User: The target is Ras suppressor protein 1 (UniProt Q01730): SKSLKKLVEESREKNQPEVDMSDRGISSMLDVNGLFSLAHITQLVLSHNKLTTVPPNVAELKNLEVLNFFNNQIEELPTQISSLQKLKHLNLGMNRLNTLPRGFGSSRLLEVLELTYNNLNEHSLPGNFFYLTTLRALYLSDNDFEILPPDIGKLTKLQILSLRDNDLISLPKEIGELTQLKELHIQGNRLTVLPPELGNLDLTGQKQVFKAENNPWVTPIADQFQLGVSHVFEYIRSETYKYLYGRHMQANPEPPKKNNDKSKKISRKPLAAKNK

The starting nanobody, numbered sequentially along its chain, is: QGQLVESGGGLVQPGGSLRLSCADAGFTFDLYAMAWYRQAPGKERELVARITYGGRTNYADFVKGRFTISRDNAKSTLYLQMNSLKPEDTAMYYCAADKWTSYDLRPTSYDYWGQGTRVTVSA

Predicted structure:
Amino acid sequence: SKSLKKLVEESREKNQPEVDMSDRGISSMLDVNGLFSLAHITQLVLSHNKLTTVPPNVAELKNLEVLNFFNNQIEELPTQISSLQKLKHLNLGMNRLNTLPRGFGSSRLLEVLELTYNNLNEHSLPGNFFYLTTLRALYLSDNDFEILPPDIGKLTKLQILSLRDNDLISLPKEIGELTQLKELHIQGNRLTVLPPELGNLDLTGQKQVFKAENNPWVTPIADQFQLGVSHVFEYIRSETYKYLYGRHMQANPEPPKKNNDKSKKISRKPLAAKNK
Amino acid sequence: QGQLVESGGGLVQPGGSLRLSCADAGFTFDLYAMAWYRQAPGKERELVARITYGGRTNYADFVKGRFTISRDNAKSTLYLQMNSLKPEDTAMYYCAADKWTSYDLRPTSYDYWGQGTRVTVSA
């Protein structure tokens, strides 16, 4: 295979905008000589490496539109990541993140954010996270969320929201403000009821996806799922359901117990490092 | 759901043309990077062309100038226009989707694959 030095030299000499350094055993971006001098590049792929951190020097790659850190061991990001003002796609899936840095929401053009398979929860999101109003897709699957902050409603351009395999006990009513949403994935959580405001969304058509299996739905909702997704949405829009929901929330029942055995999550790697 | 279906393959004489189509059912097509791969008998599956959700394209060296990848997001359809076909283009052609732009060229990096459509260029 071509050496990292050669890849950098070819990009510089030929003005190549796209650099793929995936699966190279890279432990530090600082060990890749000349990488940060490639100010012209628009895409950098560092997937399947051994990165544990990202240096502030990443901000020197000012023209990046795509940055891919999928399947590394990244534990933290520098605050300077948000200075990448042209960034449209950021993949941080399959890492070890338990927080995002202050100011993360300052990226002005971000359209796709992949955070699947990390250690994030609702407290991991910085105060300006929901300023990412250009997002069209947000993937938060296989994390440790128990609630979704109400500010999710500010992400009005969102077309895909994936919350699969978290520990969610509820969805906020503000989910109903996501009027452009075409795909909602909430399977594998601890959800018992749906907010009636979800009924504001058009998720039952041929071009839409609503996945909600493997949740401990209350019987009236579970019965509607047996009939089909369109029946679920018709039901949650009804005055009968709005009354039931209000009673349920007033009663404030104990949430269903968590599933503490995460070793069977099919797509999580490396699961063993997380399960001490 | 989320299944890709290729069409447009067939038998053609050298120098001929074919237009391959790949239809998507059930996901947000315009948020996926799409690619065509091919596999000739006894060979490894290889990239033919790739197009990001934003329309940026890449071609394998062997197809530059002869093939054009395109997408119609309103119809959720990916195309490969194949001109000046040669016998060595004979292969099963596959469409693939990846939920974000990736330069990881390994076939295992793609989320969805079609069943393939056969292209035969008579020798």

Expert: All structures and binding effects discussed here are predicted by computation, not measured in a laboratory.

User: What do W100→L and R106→K in the binder's CDR3 do?

Expert: The predicted effect is neutral, so the parent sequence stays. W100 rests against target F70 and N91, whereas the smaller leucine meets target H89. K106 reaches target K274 and N275, but the binder shifts and its K99 loses a salt bridge to target E114. Gains and losses may cancel.

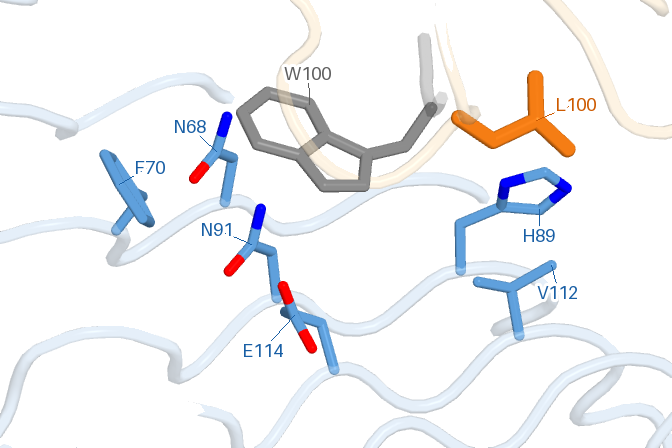
W100→L near target F70, H89 and N91, with the old side chain gray, the new one orange and target residues blue. Each close-up shows one of several predicted models, with close polar atoms joined by dashes; the text counts only contacts that most of the models share.

User: What about D98→T with T101→Y, also in CDR3?

Expert: This candidate is predicted to be neutral, and neither mutation is kept. Position 98 makes no lasting contact either way. Unlike threonine, Y101 hydrogen-bonds to target E18 and Q43, lies against V66 and bonds to N68 through its backbone. These added contacts leave the lack of improvement unexplained.

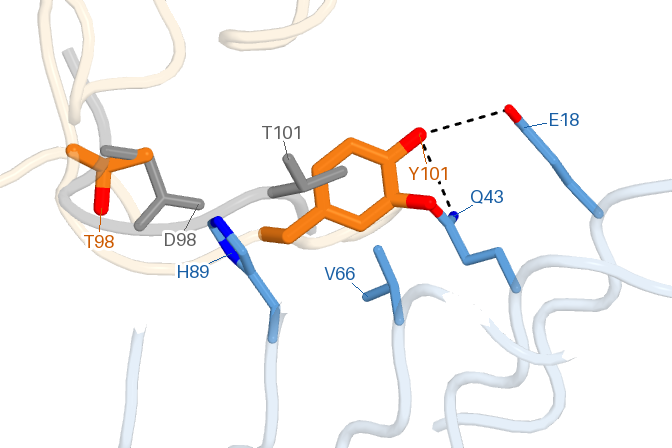
T101→Y and D98→T, with target E18, Q43, V66 and H89.

User: And D98→T with Y103→W?

Expert: The predicted effect is again neutral, leaving the parent sequence unchanged. Tryptophan sits against target D20 and V45 just as tyrosine does, suggesting that either ring suits this patch. T98 still has no steady partner.

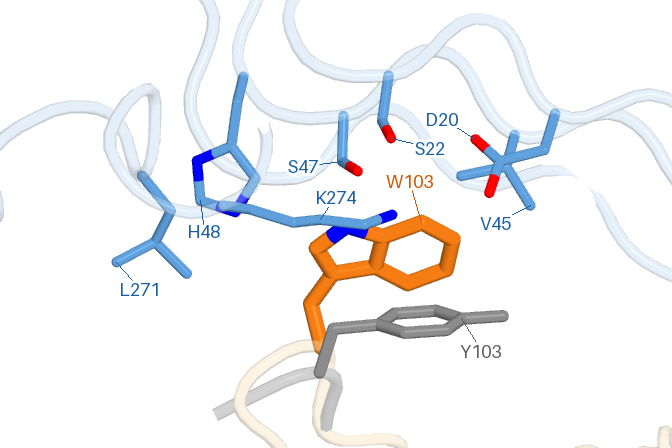
Y103→W near target D20 and V45, with the old binder overlaid on the new pose.

User: Suppose D98→T comes with T101→L.

Expert: That pair has a neutral predicted effect and is set aside. Leucine finds a hydrophobic partner in target V66, and its backbone bonds to target N68. As the binder moves, however, its T28 loses a hydrogen bond to target E183 and its K99 loses the salt bridge, which may offset the gain.

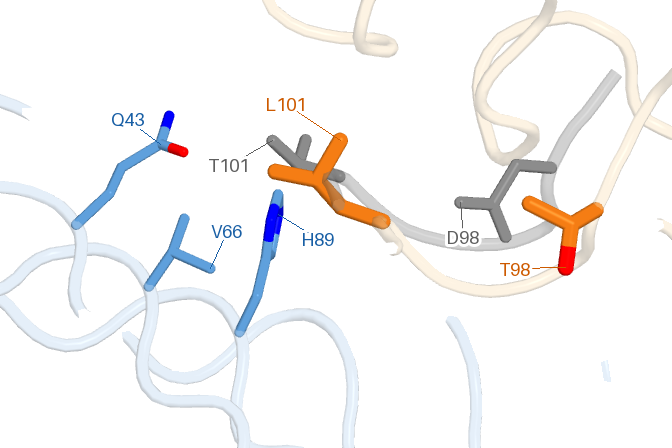
T101→L and D98→T, with target Q43, V66 and H89.

User: How do Y53→S in CDR2 and K99→D in CDR3 fare?

Expert: They come out neutral in the prediction and are not kept. Serine only grazes target H89, which tyrosine both leans on and hydrogen-bonds to. D99 replaces the salt bridge with a like charge beside target E114. Both changes look costly, but the shifted pose may compensate, for instance by pairing binder E44 with target K276.

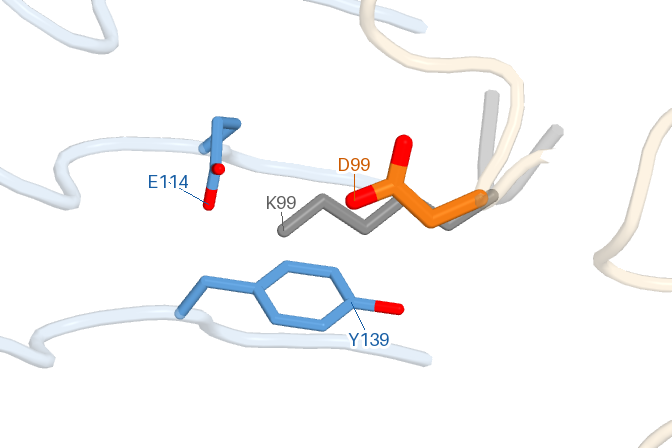
K99→D, with target E114 and Y139.

User: What happens with D98→T, W100→Y, S102→Y and Y103→W together?

Expert: The predicted effect is slightly positive, and this candidate becomes the parent sequence. Y100 gives up tryptophan's contacts with target F70 and N91. Y102 brushes target V45, V66 and N68, where serine brushes only N68. W103 stays on target D20 and V45, and T98 remains unengaged. The pose shifts, but the contacts neither explain the small gain nor single out a mutation.

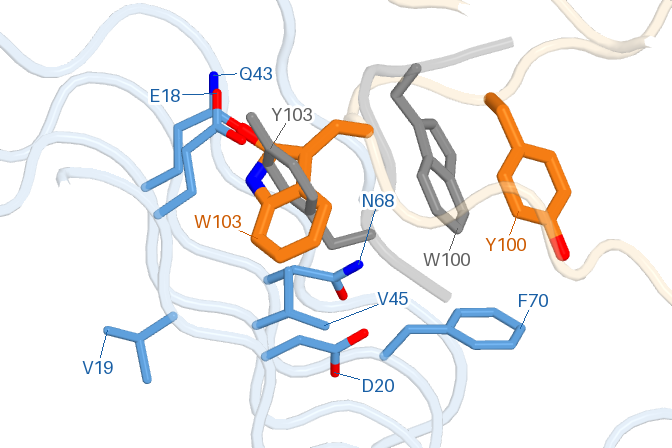
Y103→W and W100→Y, with target D20, V45, N68 and F70.

User: What do K99→M and D104→R in CDR3 do?

Expert: Their predicted effect is negative, so both are dropped. Methionine cannot make lysine's salt bridge to target E114, while D104 has no steady contact to lose. The candidate has no reliable modelled pose, so the cause remains uncertain.

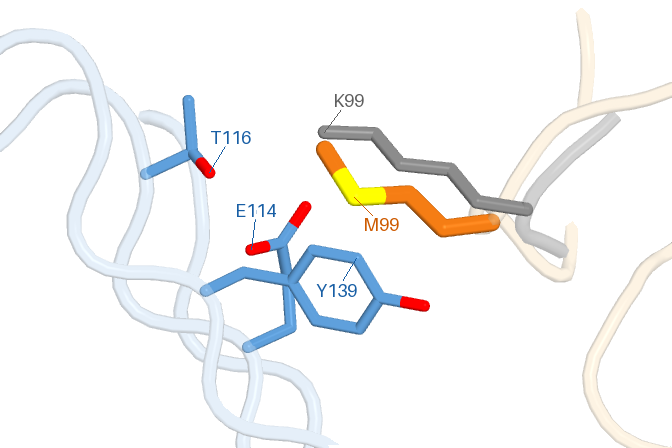
K99→M, with target E114, T116 and Y139.

User: How about G54→E in CDR2 with D104→Y?

Expert: Here the predicted effect is strongly negative, and the parent sequence stands. Neither original residue consistently touches the target, and the mutant cannot be placed with confidence, so contacts offer no explanation.

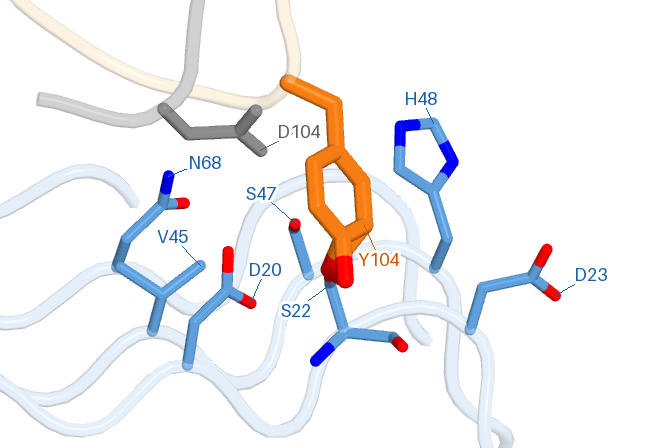
D104→Y, with target D20, S22, S47 and H48.

User: And D104→W alone?

Expert: It has a strongly negative predicted effect and is rejected. Again no dependable pose emerges, but this time a single mutation is responsible. In this parent sequence, aspartate may support the shape of CDR3 without holding the target directly.

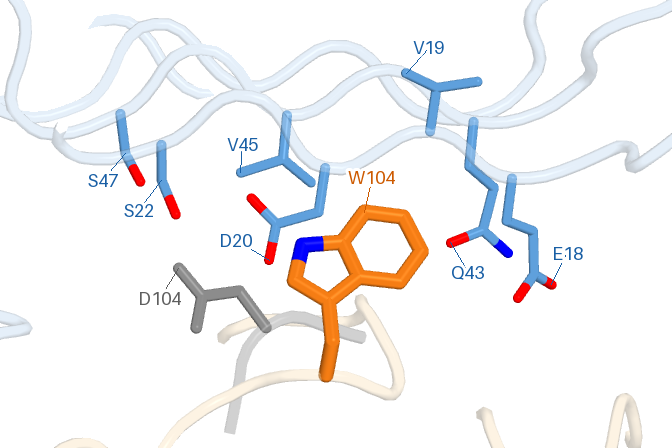
D104→W, with target E18, D20, Q43 and V45.

User: What about F27→D and L31→F in CDR1, plus K99→M and Y102→E in CDR3?

Expert: The predicted effect is positive, and all four enter the parent sequence. Where F27 only skims target K207, D27 forms salt bridges with K182 and K207. F31 keeps leucine's contacts with target R136 and I160 and extends to V112, A137 and Q159.

M99 gives up the salt bridge to target E114, but removes a positive charge near target R164 and settles against Y139 and H185. E102 replaces tyrosine's glancing contacts with a hydrogen bond to target N68 and packing against F70. In the shifted pose, binder R56 also pairs with target D20. This candidate alone cannot divide the credit.

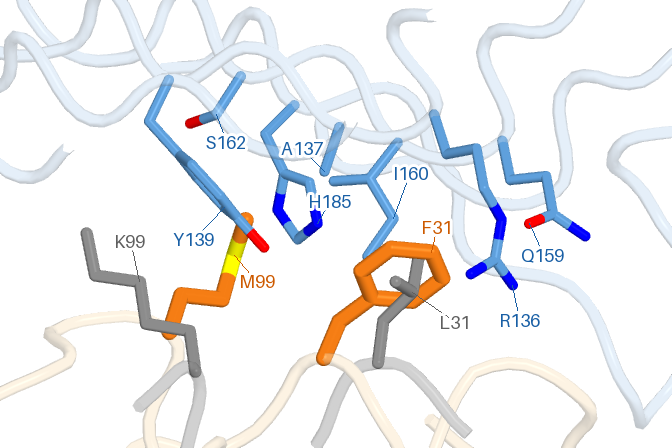
L31→F and K99→M, with target R136, Y139, I160 and H185.

User: What follows from F31→L, G54→E, D104→W and, also in CDR3, S109→E?

Expert: Together they have a positive predicted effect and are carried forward. L31 covers less than phenylalanine but retains target R136, A137 and I160. While G54 hardly reaches target Q43, E54 lies on target V66 and hydrogen-bonds to N68. Position 104 goes from a faint contact with target A272 to packing against H48 and F70, with a hydrogen bond to H48. Position 109 has no steady partner before or after.

D104→W is strongly negative alone in an earlier parent sequence, so its effect appears to depend on the surrounding residues and the pose.

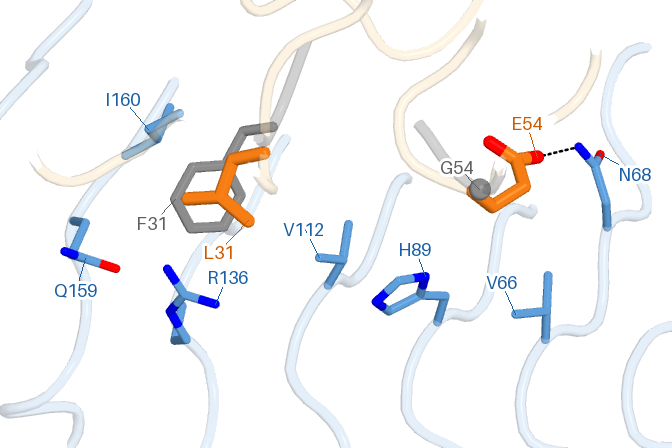
F31→L and G54→E, with target V66, N68, R136 and I160.

User: What does E102→F do?

Expert: The predicted effect is strongly negative, so glutamate stays. E102 hydrogen-bonds to target N68 and N91 and rests against F70. Phenylalanine loses all of this and merely grazes target L271. The binder moves, and its L31 and Y53 lose their packing against target R136 and V112, respectively. The two asparagines probably favor a well-placed hydrogen-bond acceptor, which a phenyl ring cannot supply.

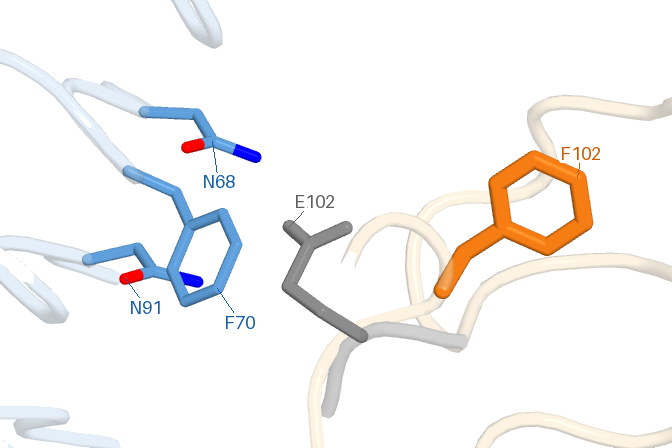
E102→F, with target N68, F70 and N91.

User: And M99→L with W104→R?

Expert: The prediction is neutral, and the parent sequence is retained. Leucine preserves methionine's backbone bond to target Y139 and its packing with Y139 and H185, trading I160 for S162. R104 loses tryptophan's hold on target H48 and F70 and lies near the like-charged target R164. New backbone bonds from binder Q1, G2 and A25 to target G205, Q206 and K207 may make up the difference.

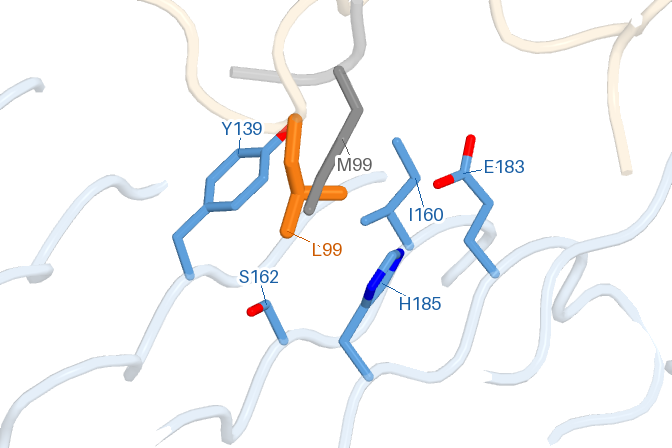
M99→L, with target Y139, I160, S162 and H185.

User: What if D27→F restores the starting residue?

Expert: That reversal has a negative predicted effect, so D27 remains. Phenylalanine lies against target K182 and K207 but cannot form aspartate's salt bridge to K182. The pose also shifts, costing binder E54 its hydrogen bond to target N68. This lysine patch seems to prefer an opposite charge to nonpolar bulk.

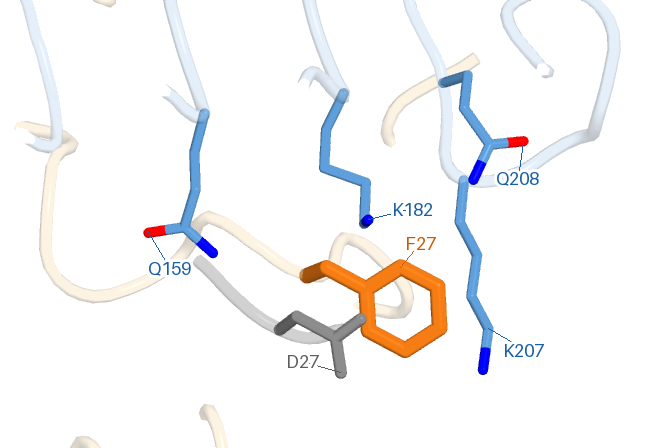
D27→F, with target Q159, K182 and K207.

User: And restoring tryptophan with Y100→W?

Expert: The predicted effect is negative, and tyrosine is kept. Y100 hydrogen-bonds to target R164, whereas tryptophan presses against T116, S141 and R164 without that bond. Binder Y53 and E54 also slip off target V112 and V66. The larger ring may cost a polar contact while displacing CDR2.

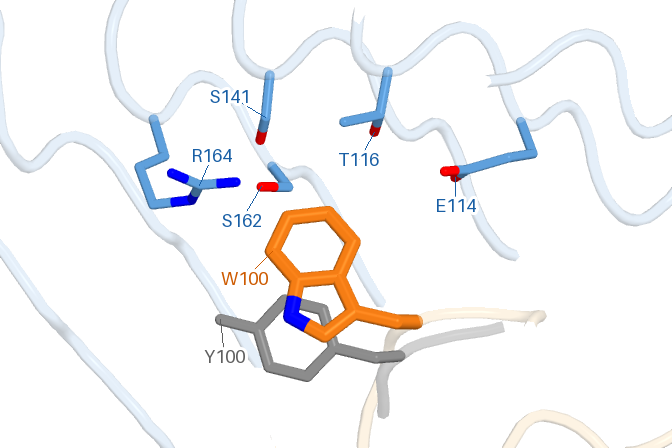
Y100→W, with target T116, S141 and R164.

User: Which design is best overall?

Expert: It is the candidate that adds F31→L, G54→E, D104→W and S109→E. Against the start, the predicted effect is strongly positive, with moderate confidence in the modelled interface. In all, it carries F27→D, G54→E, D98→T, K99→M, W100→Y, S102→E, Y103→W, D104→W and S109→E.

Its sequence is: QGQLVESGGGLVQPGGSLRLSCADAGDTFDLYAMAWYRQAPGKERELVARITYEGRTNYADFVKGRFTISRDNAKSTLYLQMNSLKPEDTAMYYCAATMYTEWWLRPTEYDYWGQGTRVTVSA

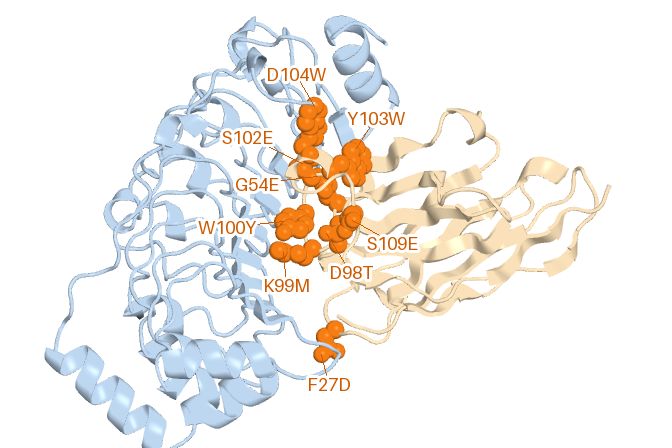
The whole final complex, with the target pale blue, the binder pale orange and side chains that differ from the start as orange spheres.

User: What does this target want from a binder?

Expert: The predictions most clearly favor three binder residues, each tested by a single mutation: an acidic D27 facing target K182, a hydrogen-bonding E102 between target N68 and N91, and Y100 bonding to target R164.

With less direct evidence, they favor nonpolar side chains at binder position 31, against target A137 and I160, and at 99, against target Y139 and H185, where methionine and leucine both appear to fit. Binder E54 bonds to target N68, while binder W104 and L105 cover target F70. Unchanged binder residues complete the modelled interface: D30 pairs with target R136, Y32 and Y112 bond to target E183, T101 bonds to target E114, and Y53 rests on target H89 and V112.

The predictions disfavor replacing the acids at 27 and 102 with phenylalanine, or enlarging Y100 to tryptophan in the final design. They also call for care at 104, where large side chains are tolerated only alongside the later mutations. Extra contact, as at 101, does not by itself improve predicted binding.